Tuning a minibinder against a DUF2190 protein

The target is a DUF2190 domain-containing protein from Loktanella sp. 3ANDIMAR09. Its site is a patch of strands and neighboring loops, which a 78-residue minibinder meets with two helices. Every structure and change in binding described here is computed, not measured.

Target sequence: MRTLVLTGTATAPVTERQLIGFNDAPAGADTPVKGVADMDASIGGDFPITAIGVVDLVSGGAIAAGAEVSSNAAARPVSGGAAPFGTALTATTGPDQRVRVLIR

Starting binder: SFEFDDEEIVEKFLDAMEEVIEGFESPMKKMEKKIEKLAKKGGKKALKKEQKKLMKFQKKMKKEIDKAMKKAMKEMKE

Each variant is built on the running best and compared with it. Edits are always to the binder.

Adding glutamine in place of Lys62, on the second helix, should make binding tighter. Both residues lie against the target's Arg104 and hydrogen bond to its backbone, so the gain may come from removing a positive charge beside another. The edit is carried forward.

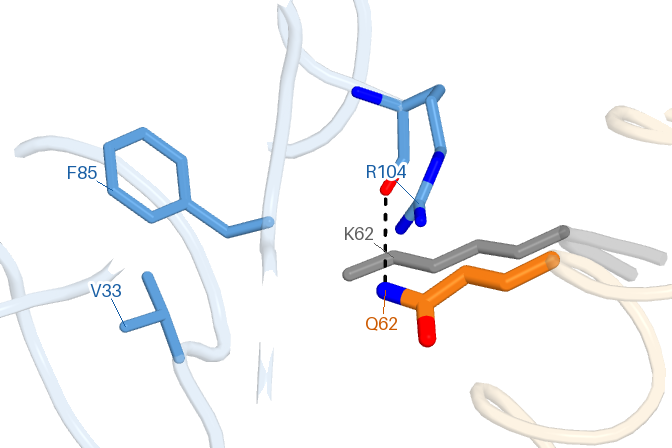
Glutamine in place of Lys62 near the target's Arg104, with the old side chain gray, the new one orange and target residues blue. Here and below, any dashes link polar atoms that lie close in one sampled model; a bond that most other predictions lack is treated as absent in the text.

With isoleucine in place of Gln51, also on the second helix, predicted binding drops sharply. Glutamine touches the target's Phe22 and Asn23, while isoleucine keeps only Phe22, and the first helix loses contacts with the target's Leu4 and Thr9. A branched, nonpolar side chain seems a poor match for this partly polar loop.

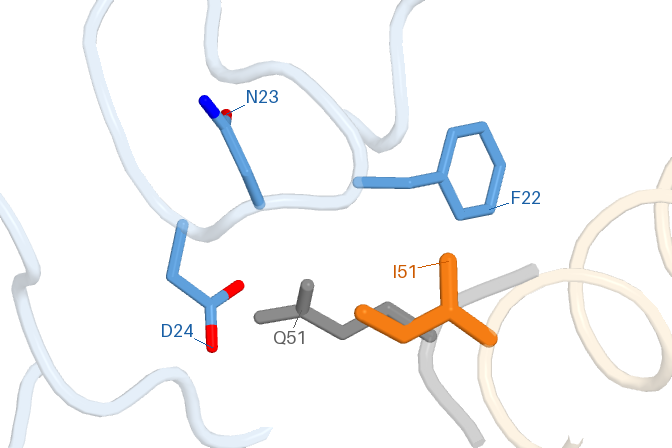
Isoleucine in place of Gln51, by the target's Phe22, Asn23 and Asp24.

Benchmarked against the running best, phenylalanine in place of Met55 ranks lower for predicted binding. Both rest against the target's Phe22 and Pro32, so the contacts leave the loss unexplained. Flexible methionine may simply fit better than a rigid ring.

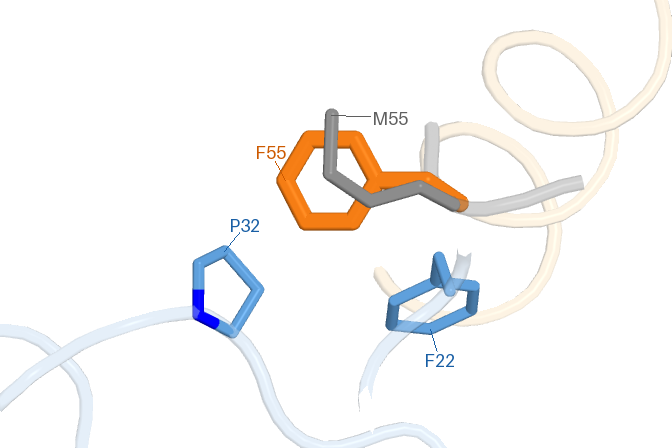
Phenylalanine in place of Met55, by the target's Phe22 and Pro32.

Valine in place of Ile21, leucine in place of Met28, asparagine in place of Glu36 and serine in place of Gln62 together shift predicted binding favorably. Glu36 sits near the target's Asp46, a like charge, whereas neutral Asn36 hydrogen bonds to the target's Thr7 and Thr9. Val21 adds the target's Thr3 to its Leu4 and Ile52 contacts, Leu28 loosens its hold on Leu4 and Leu6, and Ser62 keeps the backbone bond to Arg104. No single edit can take the credit, and all four are carried forward.

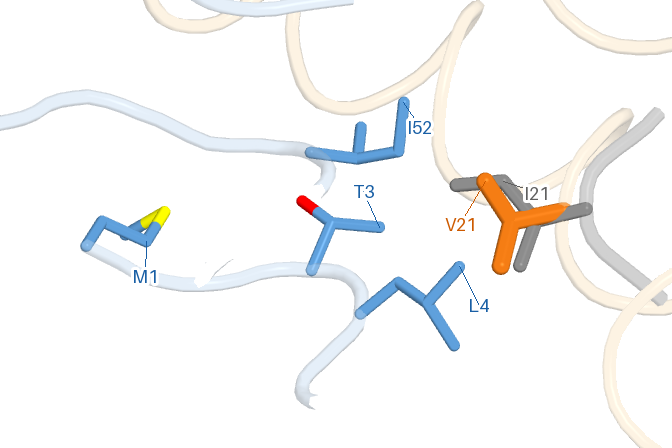
Valine in place of Ile21, by the target's Thr3, Leu4 and Ile52.

When it comes to phenylalanine in place of Asp5, isoleucine in place of both Gln58 and Lys59, and phenylalanine in place of Met61, modelled binding gets much worse. Phe5 gains contact with the target's Gly66 and Leu89, and Phe61 stays on its Leu4 and Ile52. But Ile58 cannot keep glutamine's hydrogen bond to the target's Lys34 backbone, and Ile59 has no lasting partner. The lost bond is one suspect among several.

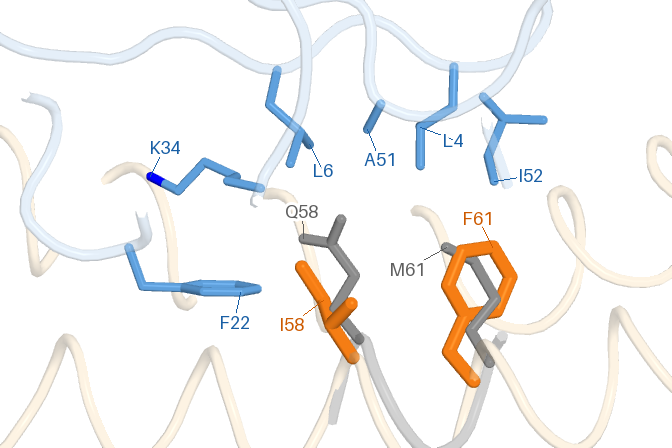
Isoleucine in place of Gln58 and phenylalanine in place of Met61, near the target's Leu4, Phe22, Lys34 and Ile52.

If arginine in place of Glu32 is tested, it should come out far behind the running best. Glutamate, on the first helix, lies along the target's Leu6 and hydrogen bonds to Thr7. With arginine, the binder has no reliable placement. A long, positive side chain may be hard to accommodate near the target's Lys34.

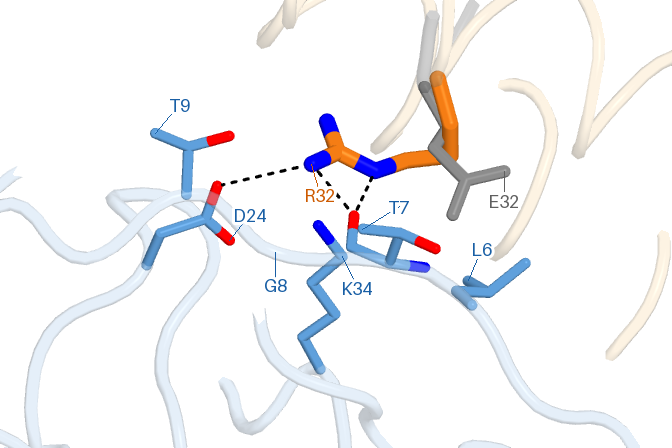
Arginine in place of Glu32, near the target's Leu6, Thr7 and Lys34.

Putting serine in place of Leu54 should make binding about the same. Leucine leans on the target's Phe22, and little serine only grazes it, which suggests this contact contributes little. Leucine stays.

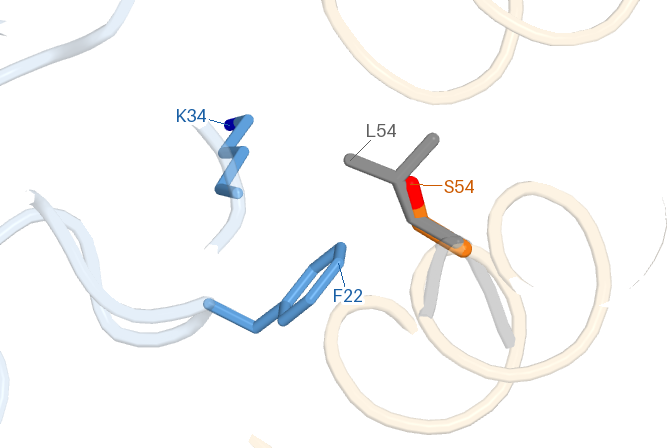
Serine in place of Leu54, by the target's Phe22 and Lys34.

With phenylalanine in place of Leu14, binding is expected to go down. Leucine nestles against the target's Met1, Gly53 and Val54, while the ring reaches only Met1. The binder's Met17 also loses the target's Arg104, so the extra bulk may disturb how the first helix sits.

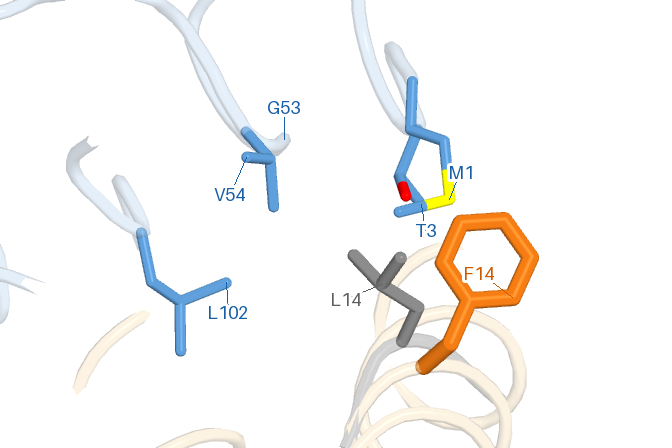
Phenylalanine in place of Leu14, near the target's Met1, Gly53 and Val54.

A variant with isoleucine in place of Asn36, glycine in place of Gln51, valine in place of Ile65 and arginine in place of Asp66 ranks far lower for predicted binding. No dependable complex emerges, so the reasons are inferred. Isoleucine lacks the amide that bonds to the target's Thr7 and Thr9, glycine and valine offer less to its Phe22 and Ile52, and arginine swaps a salt bridge partner of its Arg104 for a like charge.

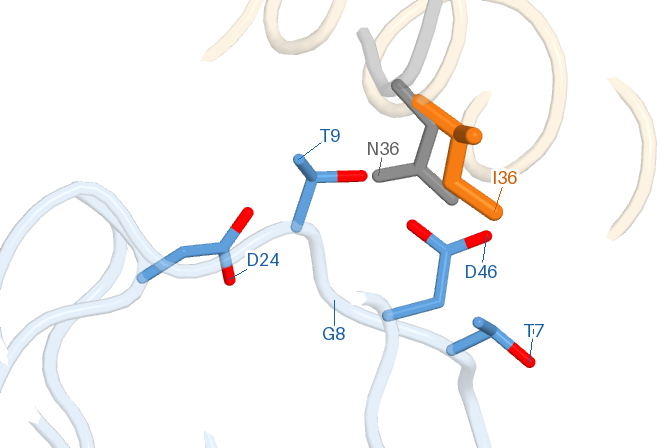
Isoleucine in place of Asn36, laid onto the earlier design's pose near the target's Thr7 and Thr9.

Threonine in place of Glu25 leaves predicted binding roughly where it was. Glutamate rests against the target's Leu4, which the shorter threonine just brushes. That contact appears dispensable, though the running best keeps glutamate.

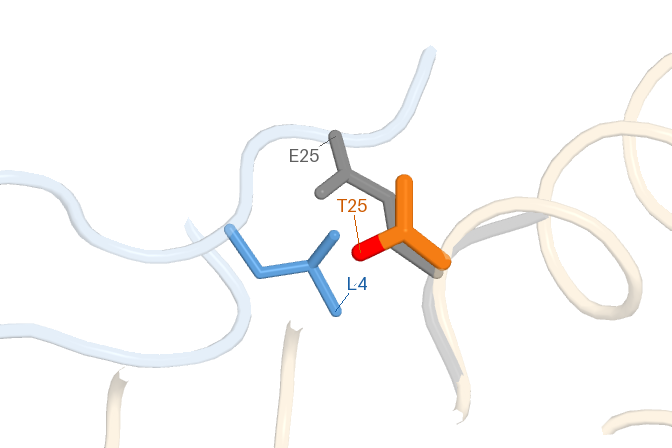
Threonine in place of Glu25, beside the target's Leu4.

Now, with asparagine in place of Glu32, computed binding gets better. Asparagine keeps the contact with the target's Leu6 and the bond to the Thr7 backbone, and trades another hydrogen bond to Thr7 for one to Lys34. The binder's Asn36 gives up its bond to the Thr9 backbone. A short amide, able to both donate and accept hydrogen bonds, seems to suit this spot better than glutamate or arginine. The edit is carried forward.

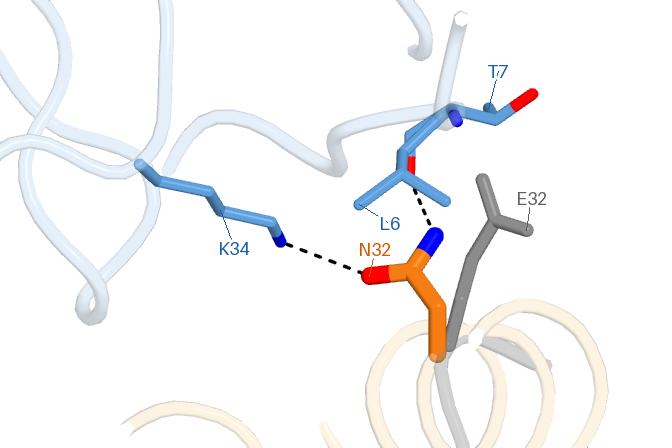
Asparagine in place of Glu32, by the target's Leu6, Thr7 and Lys34.

Tryptophan in place of both Phe13 and Leu54, phenylalanine in place of Asn32 and tyrosine in place of Lys40 should together finish far behind the running best. The binder's position becomes uncertain. These rings may crowd the target's Leu102 and Phe22, and they cannot reproduce Asn32's hydrogen bonds or Lys40's salt bridge to the target's Asp46.

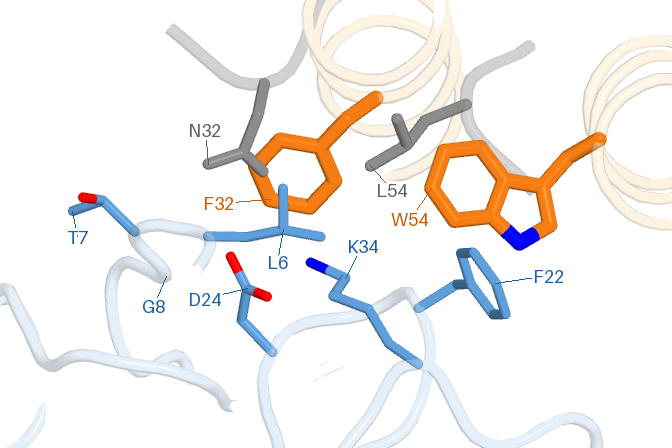
Phenylalanine in place of Asn32 and tryptophan in place of Leu54, near the target's Thr7, Phe22 and Lys34.

Adding lysine in place of Gln58 should make little difference to binding. Lysine still touches the target's Phe22 and exchanges the bond to the Lys34 backbone for bonds to the Ala51 and Arg104 backbones. One long hydrogen bond donor apparently substitutes for another. Glutamine stays.

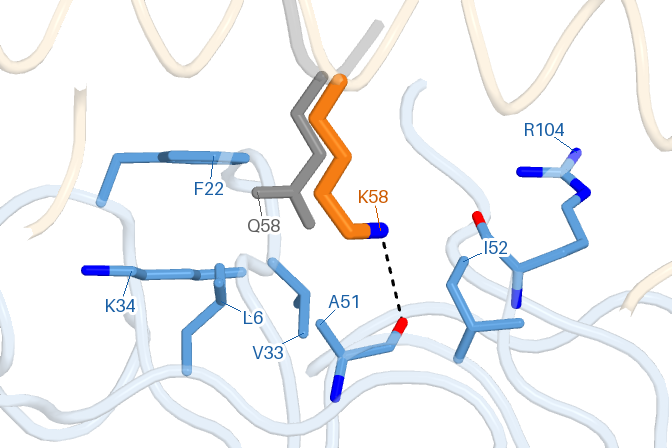
Lysine in place of Gln58, near the target's Phe22, Lys34, Ala51 and Arg104.

With phenylalanine in place of Leu14, arginine in place of both Leu28 and Lys29, and leucine in place of Met61, predicted binding falls steeply. The binder shifts, and this time Phe14 gains the target's Gly53 and Leu102, while both arginines reach its Leu4. However, Leu61 loses methionine's contacts with the target's Leu4 and Ile52, and the binder's Met17 and Val21 slip off Ile52 and Leu4 respectively. The new contacts probably cannot repay the loss of that hydrophobic center.

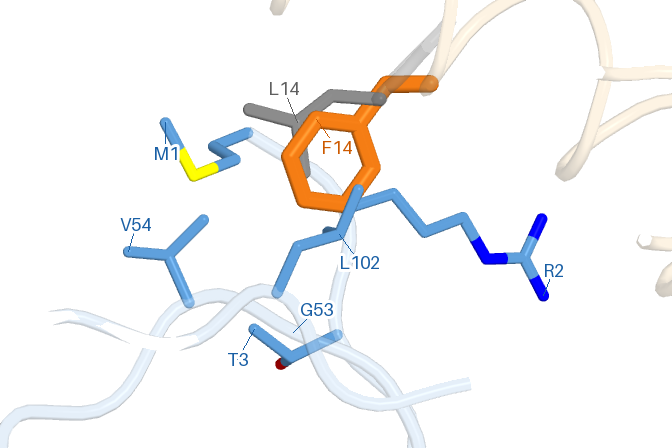
Phenylalanine in place of Leu14, near the target's Met1, Gly53, Val54 and Leu102.

Compared with the running best, a variant with arginine in place of Lys40, leucine in place of Gln51, phenylalanine in place of Met55 and glutamine in place of Asp66 is predicted to bind far less well. It has no trustworthy placement to inspect. Arg40 preserves the charge facing the target's Asp46, but Gln66 removes the one facing Arg104, and the edits at 51 and 55 echo earlier losses around the target's Phe22.

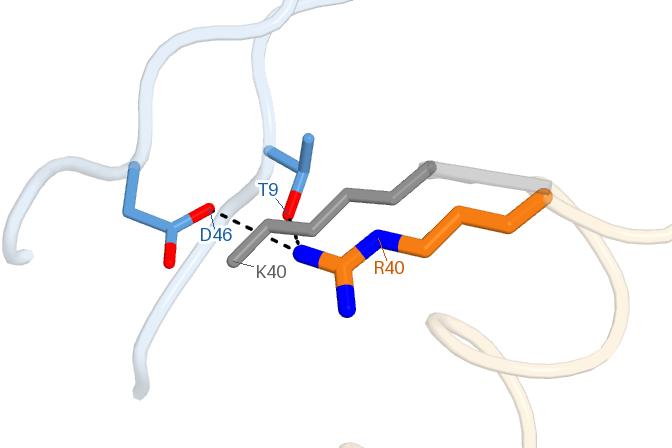
Arginine in place of Lys40, near the target's Thr9 and Asp46.

Alanine in place of both Val10 and Ile35, asparagine in place of Asp66 and phenylalanine in place of Met69 shift modelled binding strongly for the worse. Position 10 moves from the target's Leu89 to Val54, position 35 loses a faint touch on Asp24, and Phe69 settles against Leu102. Asn66 stays beside the target's Arg104 but forms no salt bridge, a plausible cost that this variant cannot isolate.

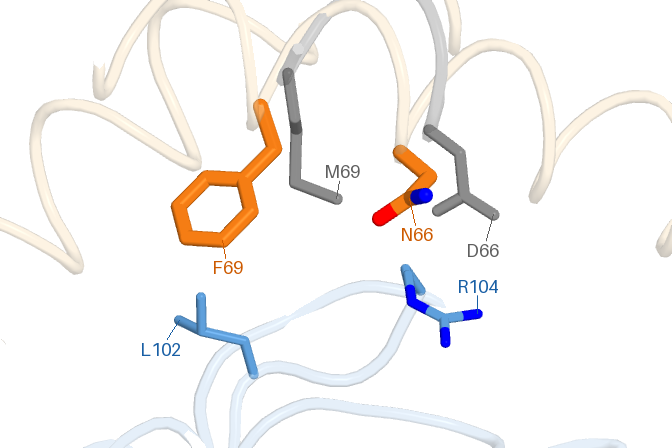
Asparagine in place of Asp66 and phenylalanine in place of Met69, by the target's Leu102 and Arg104.

As for lysine in place of Ala39, predicted binding gets worse. Alanine touches only the target's Thr9, whereas lysine also bonds to its backbone, reaches Thr11 and forms a salt bridge with Asp24. Farther along the first helix, though, contacts with the target's Ile52 and Thr3 disappear. The local gains may come at the expense of the helix's overall fit.

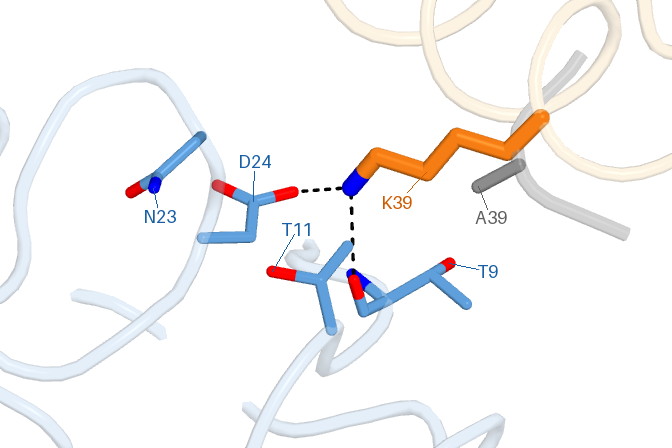
Lysine in place of Ala39, by the target's Thr9, Thr11 and Asp24.

Arginine in place of Lys29, methionine in place of Leu54, phenylalanine in place of Met55 and valine in place of Ile65 should come out behind the running best. Arg29 gains a bond to the target's Val5 backbone and Met54 reaches its Lys34, while Phe55, already unfavorable alone, keeps the same partners. Val65 loses the target's Ile52, and the binder's Val21 loses Thr3 and Leu4, so thinner central packing may contribute.

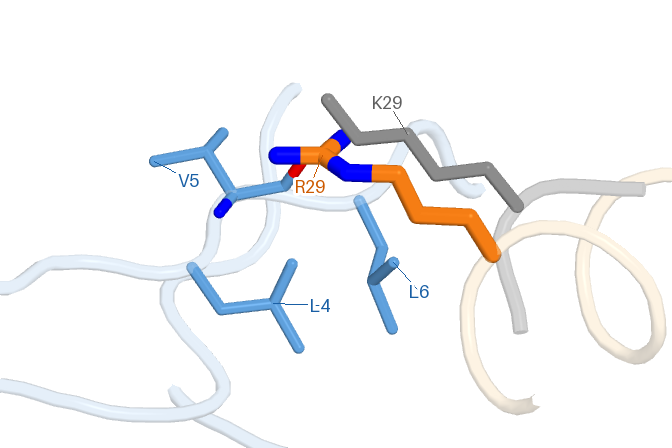
Arginine in place of Lys29, by the target's Leu4, Val5 and Leu6.

The best design overall carries Val21, Leu28, Asn32, Asn36 and Ser62. It is predicted to bind far better than the start, with a confidently modelled interface.

Final binder: SFEFDDEEIVEKFLDAMEEVVEGFESPLKKMNKKINKLAKKGGKKALKKEQKKLMKFQKKMSKEIDKAMKKAMKEMKE

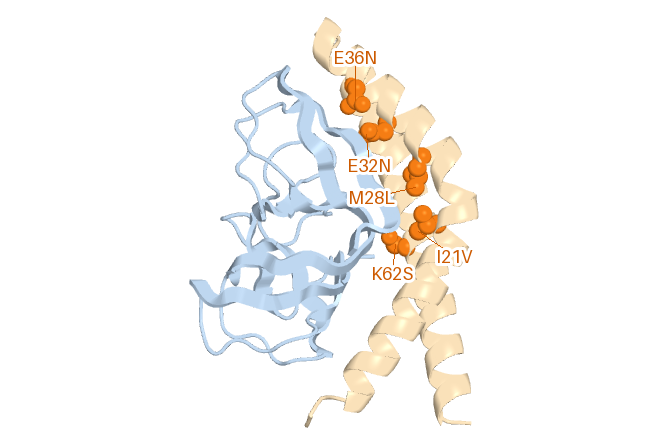
The final complex, with the target pale blue, the binder pale orange and side chains that differ from the start as orange spheres.

For this target, the predictions favor a hydrophobic center flanked by polar contacts. The binder's Met17, Val21, Met61 and Ile65 gather around the target's Ile52, with Leu4 and Leu102 alongside, while Leu14 covers Met1 and Val54. Short amides at binder positions 32 and 36 bond to the target's Thr7, Thr9 and Lys34. Around the target's Phe22, the preference is for glutamine at 51, methionine at 55 and a long hydrogen bond donor at 58. The target's Arg104 suits a neutral polar residue at 62. Asp66 and Lys40 supply salt bridges to the target's Arg104 and Asp46, though neither is tested alone.

Binder positions 25 and 54 tolerate smaller polar residues. The predictions disfavor phenylalanine at 14 or 55, arginine at 32, lysine at 39 and isoleucine at 51, and they warn against adding contacts at the edge while loosening the center.